Interviewer: The target is a bacterial response regulatory domain-containing protein: MAKVLFIDDRLDEVIRQWQSSGCASNHELLPLEPFDSIERTCQMVNTFEPDVILIGYGLGKPDITGADVIRSLHEGGYSGYIIANSGSGTEQFNRAGVEIDGTANRSPRDLQKVVNNLTERRREK

The starting antibody Fv, numbered sequentially along its heavy chain (HC) and light chain (LC), is: VH: EVQLLESGGGLVQPGGSLRLSCAASGLTISDNAMTWVRQAPGKGLEWVSGINRRGGTTYYADSVKGRFTISRDNSKNTLYLQMNSLRAEDTAVYYCAKAFSAFAFFNYWGQGTLVTVSS VL: DIQMTQSPSSLSASVGDRVTITCRSSQGINNFLAWYQQKPEKAPQSLIYATKVLFSGVPSRFSGSGSGTDFTLTISNLQPEDFATYYCQQSWNNSATFGGGTKVEIK

A model of the two together, with the target as the first chain:
Amino acid sequence: MAKVLFIDDRLDEVIRQWQSSGCASNHELLPLEPFDSIERTCQMVNTFEPDVILIGYGLGKPDITGADVIRSLHEGGYSGYIIANSGSGTEQFNRAGVEIDGTANRSPRDLQKVVNNLTERRREK
Amino acid sequence: EVQLLESGGGLVQPGGSLRLSCAASGLTISDNAMTWVRQAPGKGLEWVSGINRRGGTTYYADSVKGRFTISRDNSKNTLYLQMNSLRAEDTAVYYCAKAFSAFAFFNYWGQGTLVTVSS
Amino acid sequence: DIQMTQSPSSLSASVGDRVTITCRSSQGINNFLAWYQQKPEKAPQSLIYATKVLFSGVPSRFSGSGSGTDFTLTISNLQPEDFATYYCQQSWNNSATFGGGTKVEIK
């Protein structure tokens, strides 16, 4: 069972994608609306202590992208997995110079596969 | 199946101490945030204390800070609440719960144990 | 300190009714709002977290909505087992506060 934090400005779509993926039976989801402050977002990550963060590139804020959040999380010592949930896959994150561990591409099938595979790798180590 | 079993409640005089235990099965205490929530007779729910997942950072309601200590023994898969300097207003049923964080979203609850503080 | 005001404090309803319970926070709490059910002399049971996400095994007749400071629990097609007390709970900003409860009674 993974503890998953999903950061996106479209929470209804996030919840729908999560339910369609079948992950709700085996994993815990916290859907989080992006804050105007990266620092507050990172504080909530630290409070939840997720195994996996799913994050979009565009967060509905004019000055903050998913890459900005990821950069701050790495600087703050987040050691879990980070999965891009963007239609563009990894390209926008790579251009921003941040590391991610995979993509879900806004696809329930990809989401299920990625989360389950990460959970299996963690369990087998 | 997750089960949480509280014990250690009872009758105690003001100023006394008790230690509550919450034995867990079907989940690993060290991989989950855990919390204590209480309910005075005829009253609503009140969060008392929480402990975060791996790091074990502890948090307390102002009403119990300095008097209560939350802890866990991972080898026994058991959560504890040490209650010192007990007062009449601490009289309640005490529930342990598995949570998403020390503060949030309690999804598995124990059956509760009654603490009565009375002379 | 975030205060949670729950209303009504009690209501009477019949099986099959649609019931709405509201919860208001004294400040914005994002989506950090949960709903719990409690029957007399029983432990609480978890219904909804993050405003609208059902905990596993909760019937779909329960739904949550709201944002910011105003939140609603709706029970469609009320069943005999739904007569209970309902509590909201905020978990914003490293704090946890329950509402005062709403008792749903059989009419």

Designer: Every structure and effect here comes from computer prediction rather than measurement.

Interviewer: Would a mutant with HC p.Asn32Asp, LC p.Asn31Asp and LC p.Tyr49Val bind less well than the starting reference?

Designer: Yes, far less well, by prediction. The original residues hydrogen-bond to target Lys3 and the backbones of target Pro31 and Leu29, respectively. The mutant has no reliable pose, so I can't single out a cause.

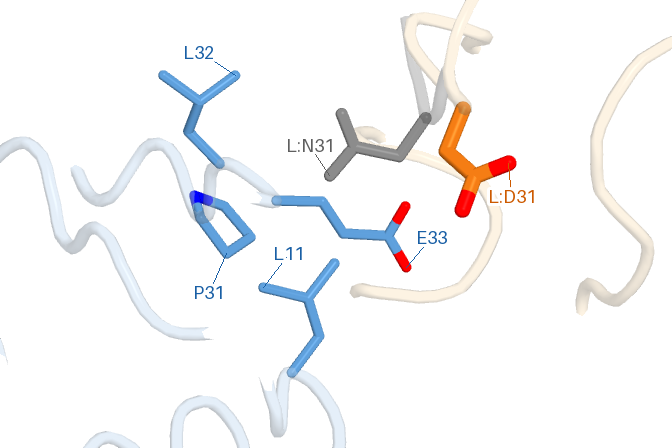
LC p.Asn31Asp overlaid on the earlier pose near target Leu11 and Pro31, with the old side chain gray, the new orange and the target blue. The close-ups each come from a single predicted structure, whose polar contacts are dashed; a bond that most other predictions lack is treated as absent in the text.

Interviewer: Does combining HC p.Arg53Lys, HC p.Phe100Asp, LC p.Trp92Val and LC p.Asn94Ser improve or worsen binding?

Designer: The prediction worsens sharply, and the placement is uncertain. In the reference, HC Phe100 rests against target Glu28 and Phe48, and LC Trp92 against target Phe35. Removing both aromatics and putting an acid near a glutamate could be costly.

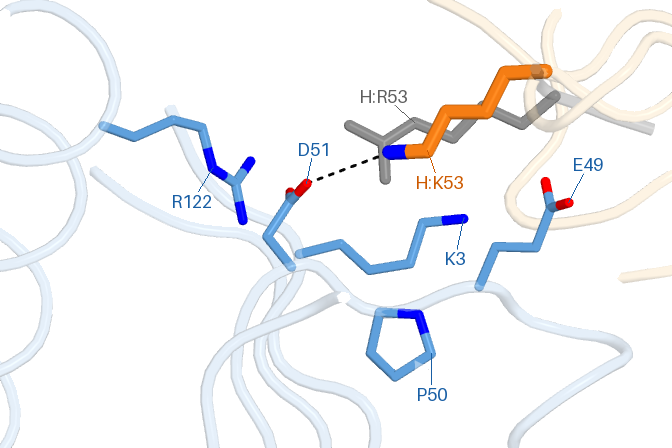
HC p.Arg53Lys near target Lys3, Glu49 and Asp51.

Interviewer: Would I regret ordering HC p.Arg54Lys, HC p.Gly55Ser, LC p.Asn30Leu and LC p.Lys52Arg together?

Designer: No, predicted binding improves, making this the reference. In CDR-H2, Lys54 keeps the salt bridge to target Asp51 without the old arginine's closeness to positive target Arg122, while Ser55 adds hydrogen bonds to target Glu49. LC Leu30 packs against target Phe35, which asparagine only grazed. LC Arg52 preserves the salt bridge to target Asp12.

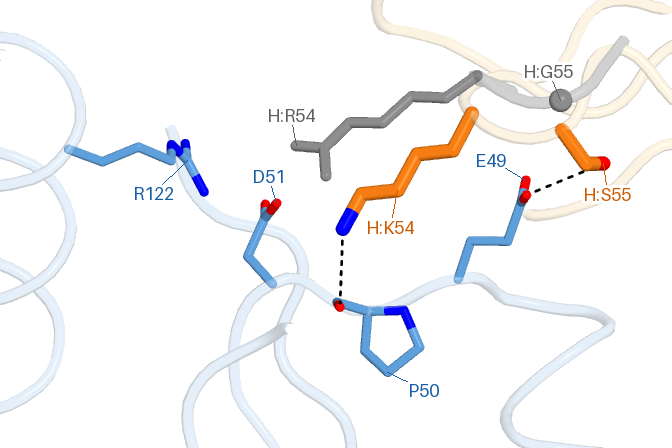
HC p.Arg54Lys and p.Gly55Ser near target Glu49, Asp51 and Arg122.

Interviewer: Do HC p.Lys54Arg, HC p.Ser55Gly and LC p.Leu30Asn reduce affinity?

Designer: Yes, modelled affinity falls. The serine's hydrogen bonds and the leucine's packing disappear, and HC Arg54 again approaches target Arg122. LC Arg52 remains, so the earlier gain seems to need at least one of the other three mutations.

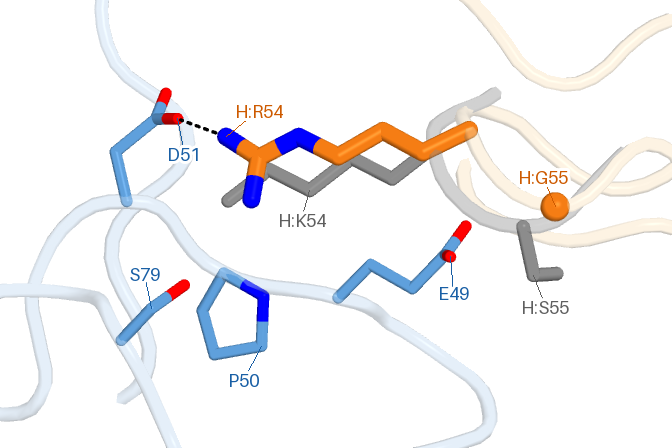
HC p.Lys54Arg and p.Ser55Gly near target Glu49, Pro50 and Asp51.

Interviewer: Would switching to HC p.Asn52Glu, p.Arg53Thr, p.Phe100Pro and p.Ser101Ile improve our hit?

Designer: No, it's a major predicted setback, with no dependable pose. HC Asn52 lies against target Glu49, and HC Arg53 pairs with target Asp51, so adding an acid and removing a base plausibly causes repulsion. The CDR-H3 mutations also replace two residues touching target Phe48.

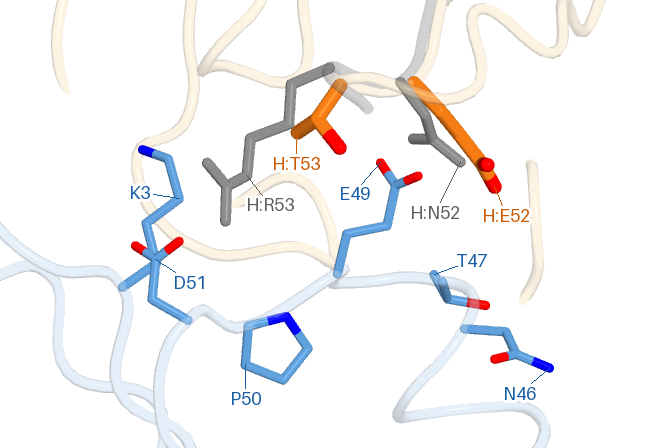
HC p.Arg53Thr and p.Asn52Glu overlaid on the earlier pose near target Lys3, Glu49 and Asp51.

Interviewer: Is binding enhanced by HC p.Arg53Gln, HC p.Lys98Arg and LC p.Tyr49Arg?

Designer: No, it's diminished in the prediction. Neutral HC Gln53 loses the salt bridge to target Asp51 and the packing on target Lys3. LC Arg49 still hydrogen-bonds to target Leu29's backbone but lacks the tyrosine's packing. HC Arg98 keeps the salt bridge to target Glu28, making it the least obvious suspect.

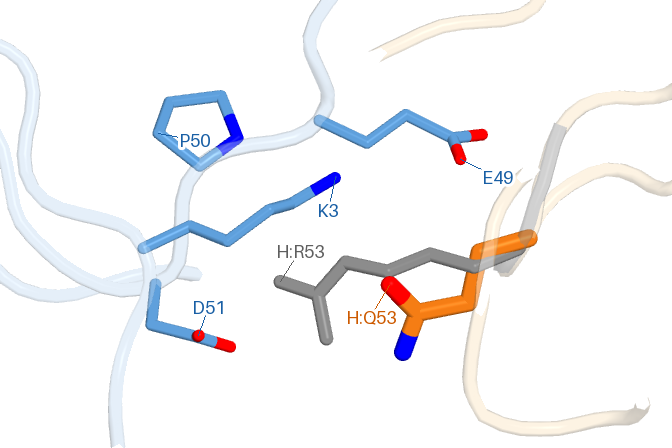
HC p.Arg53Gln near target Lys3, Glu49 and Asp51.

Interviewer: Would HC p.Phe103Met, LC p.Asn31Leu and LC p.Val53Met bind less well than the reference?

Designer: No, about as well by prediction, so the reference stays. HC Met103 loses hold of target Thr47, and LC Leu31 trades a hydrogen bond to target Pro31 for packing on target Glu33. LC Met53 covers target Ile15 and Pro31, as valine does. Small gains and losses may cancel.

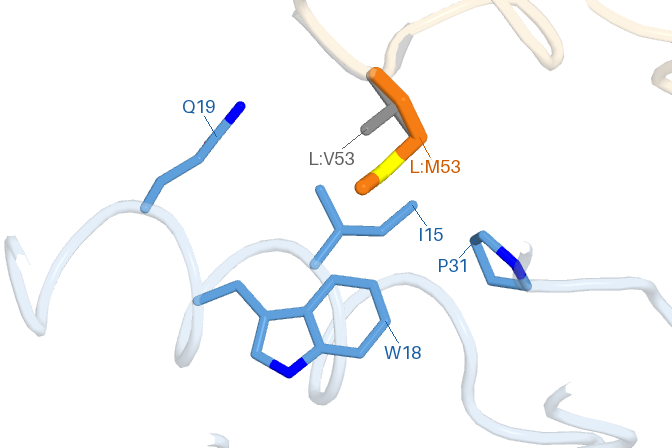
LC p.Val53Met near target Ile15 and Pro31.

Interviewer: Do HC p.Lys54Ile, p.Ser55Met and p.Ala104Tyr improve or worsen binding?

Designer: They worsen predicted binding. Both CDR-H2 positions still bond to target Glu49 through their backbones, but the hydrophobic side chains give up the salt bridge to target Asp51 and the serine's own hydrogen bond. HC Tyr104 touches target Phe48, as alanine does, while HC Phe105 loses that contact, perhaps through crowding.

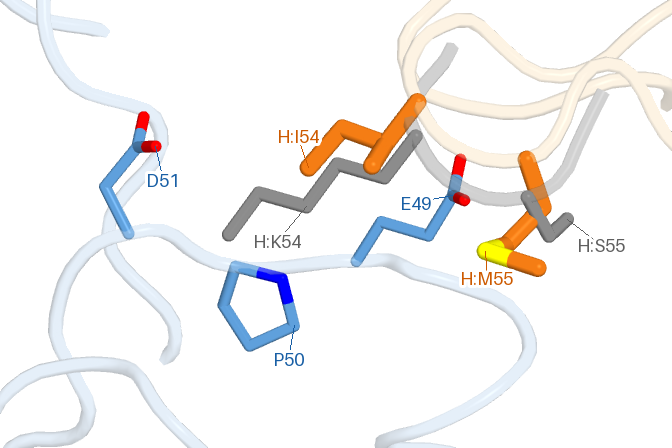
HC p.Lys54Ile and p.Ser55Met near target Glu49 and Asp51.

Interviewer: Would I regret ordering HC p.Arg53Leu, HC p.Lys54Tyr and LC p.Ala50Gly?

Designer: Probably; predicted binding gets much worse. Both salt bridges to target Asp51 vanish, and a hydrogen bond from HC Tyr54 apparently can't compensate. LC Gly50 also lacks the methyl group that rests on target Pro31.

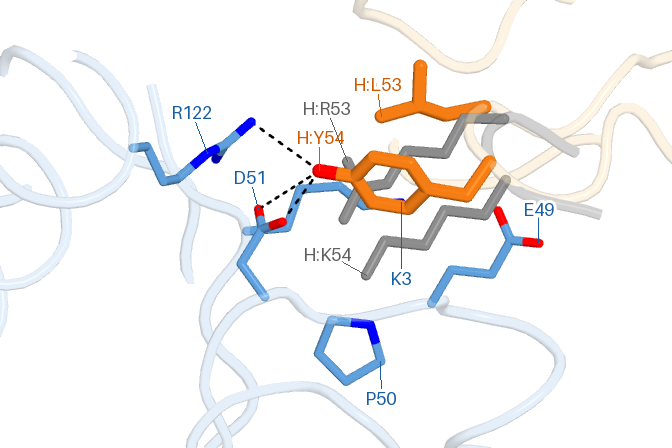
HC p.Lys54Tyr and p.Arg53Leu near target Lys3, Glu49 and Asp51.

Interviewer: Do HC p.Ser101Ala, p.Phe103Tyr and p.Asn107Gln reduce affinity?

Designer: No, computed affinity rises, and this becomes the reference. HC Tyr103 keeps the ring against target Thr47 and adds a hydrogen bond to it. HC Ala101 packs on target Thr47 and Phe48 like the serine, while HC Gln107 just brushes target Glu28. The new bond is a plausible explanation, but no mutant isolates it.

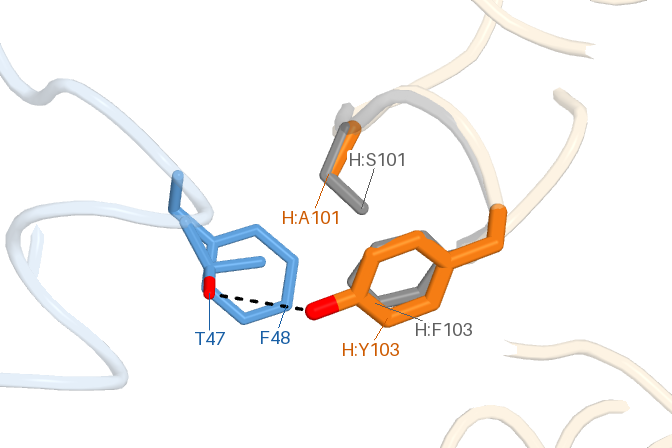
HC p.Ser101Ala and p.Phe103Tyr near target Thr47 and Phe48.

Interviewer: Would switching to LC p.Leu30Tyr, p.Phe32Asp, p.Ala50Asp and p.Leu54Ile improve our hit?

Designer: No, the prediction shows a large setback and no trustworthy pose. LC Phe32 normally nestles among target Leu32, Phe35, Met44 and Phe48, and LC Ala50 sits on target Pro31. Burying aspartates against such nonpolar surfaces is probably expensive, though all four mutations remain suspects.

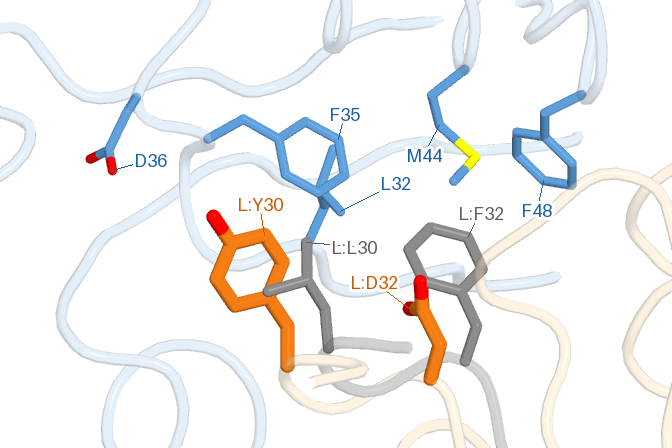
LC p.Phe32Asp and p.Leu30Tyr near target Leu32, Phe35, Met44 and Phe48.

Interviewer: Is binding enhanced by HC p.Arg53Lys alone?

Designer: No, modelled binding is diminished. Lysine keeps the salt bridge to target Asp51, but loses the packing on target Lys3 and the hydrogen bond to target Glu49's backbone. HC Asn32 also lets go of target Lys3. Charge alone seems insufficient here; arginine's broad tip offers more hydrogen-bond donors and packing surface.

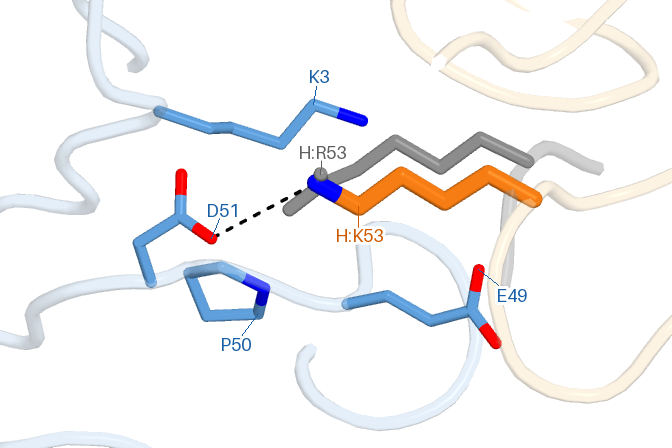
HC p.Arg53Lys near target Lys3, Glu49 and Asp51.

Interviewer: Would LC p.Trp92Phe bind less well than the reference?

Designer: No, it's predicted to bind better and becomes the reference. Both rings pack on target Phe35 and Arg40. The gains appear elsewhere: HC Phe105 and LC Asn31 reach target Leu32, and the latter hydrogen-bonds to target Glu33's backbone. The smaller ring may let the loops settle closer.

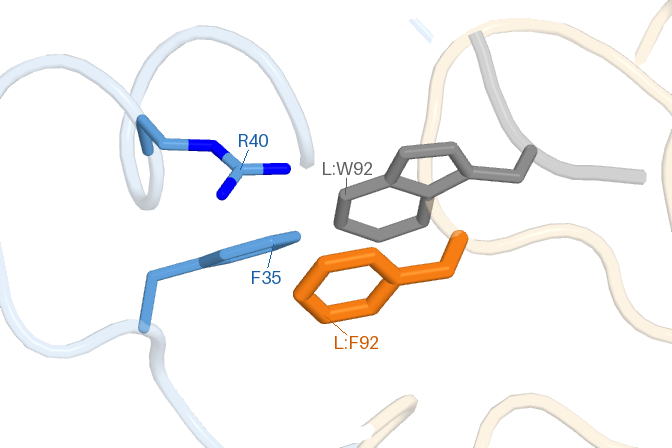
LC p.Trp92Phe near target Phe35 and Arg40.

Interviewer: Does HC p.Phe105Tyr improve or worsen binding?

Designer: It worsens predicted binding. The ring still touches target Leu30 and Phe48 but loses target Leu32. HC Phe100 also loses target Leu30, and LC Asn31 its hydrogen bond to target Pro31. The added hydroxyl makes no bond to the target and probably fits poorly in this hydrophobic patch.

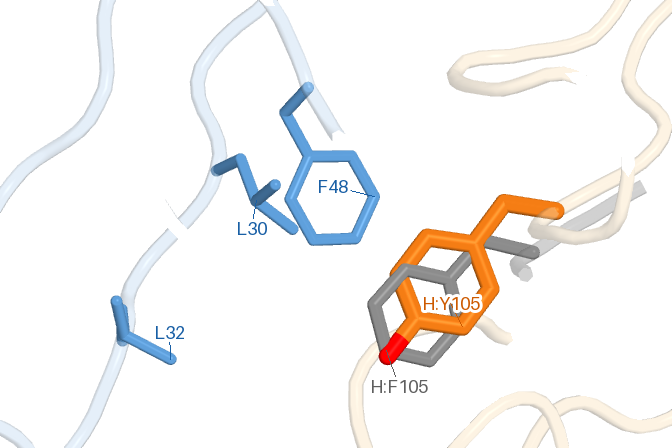
HC p.Phe105Tyr near target Leu30, Leu32 and Phe48.

Interviewer: Would I regret ordering LC p.Asn93Ser?

Designer: Not really; predicted binding is about unchanged, and the reference stays. The shorter serine loses asparagine's hydrogen bond to target Arg40, which suggests that bond contributes little.

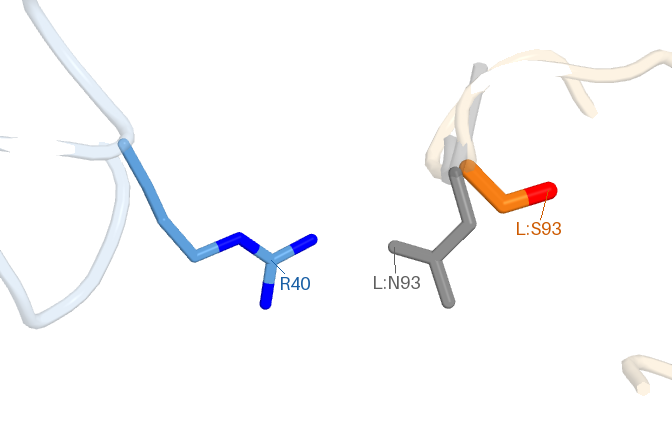
LC p.Asn93Ser near target Arg40.

Interviewer: Which design comes out best?

Designer: The one carrying HC p.Arg54Lys, p.Gly55Ser, p.Ser101Ala, p.Phe103Tyr and p.Asn107Gln, plus LC p.Asn30Leu, p.Lys52Arg and p.Trp92Phe. It has a confidently modelled interface and is predicted to bind far better than the start: VH: EVQLLESGGGLVQPGGSLRLSCAASGLTISDNAMTWVRQAPGKGLEWVSGINRKSGTTYYADSVKGRFTISRDNSKNTLYLQMNSLRAEDTAVYYCAKAFAAYAFFQYWGQGTLVTVSS VL: DIQMTQSPSSLSASVGDRVTITCRSSQGILNFLAWYQQKPEKAPQSLIYATRVLFSGVPSRFSGSGSGTDFTLTISNLQPEDFATYYCQQSFNNSATFGGGTKVEIK

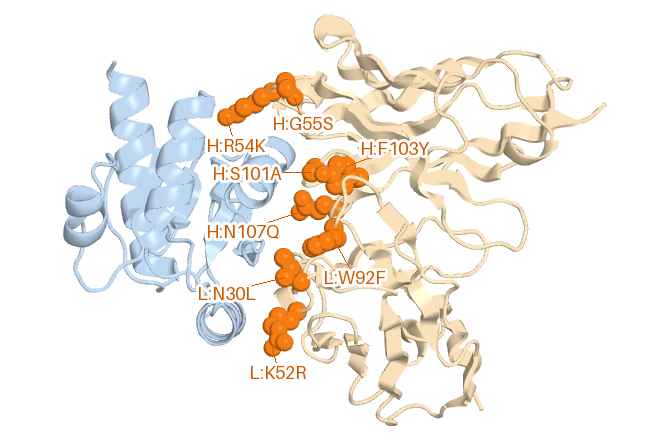
The final complex, with the target pale blue, the binder pale orange and side chains differing from the start as orange spheres.

Interviewer: What does this target want from a binder?

Designer: The predictions favor positive and polar side chains facing target Glu49 and Asp51: arginine specifically at HC 53, with HC Lys54 and Ser55 alongside. They favor nonpolar cover for target Leu30, Leu32, Phe35, Met44 and Phe48, supplied by HC Phe100 and Phe105 and LC Leu30, Phe32 and Phe92. Around these, HC Tyr103 hydrogen-bonds to target Thr47, LC Tyr49 holds target Leu29, and HC Lys98 and LC Arg52 pair with target Glu28 and Asp12.

The clearest things to avoid, because each is isolated, are lysine at HC 53, tyrosine at HC 105 and the bulkier tryptophan at LC 92. The combined mutants also argue against removing CDR-H2's positive charges or putting acids against the hydrophobic patch.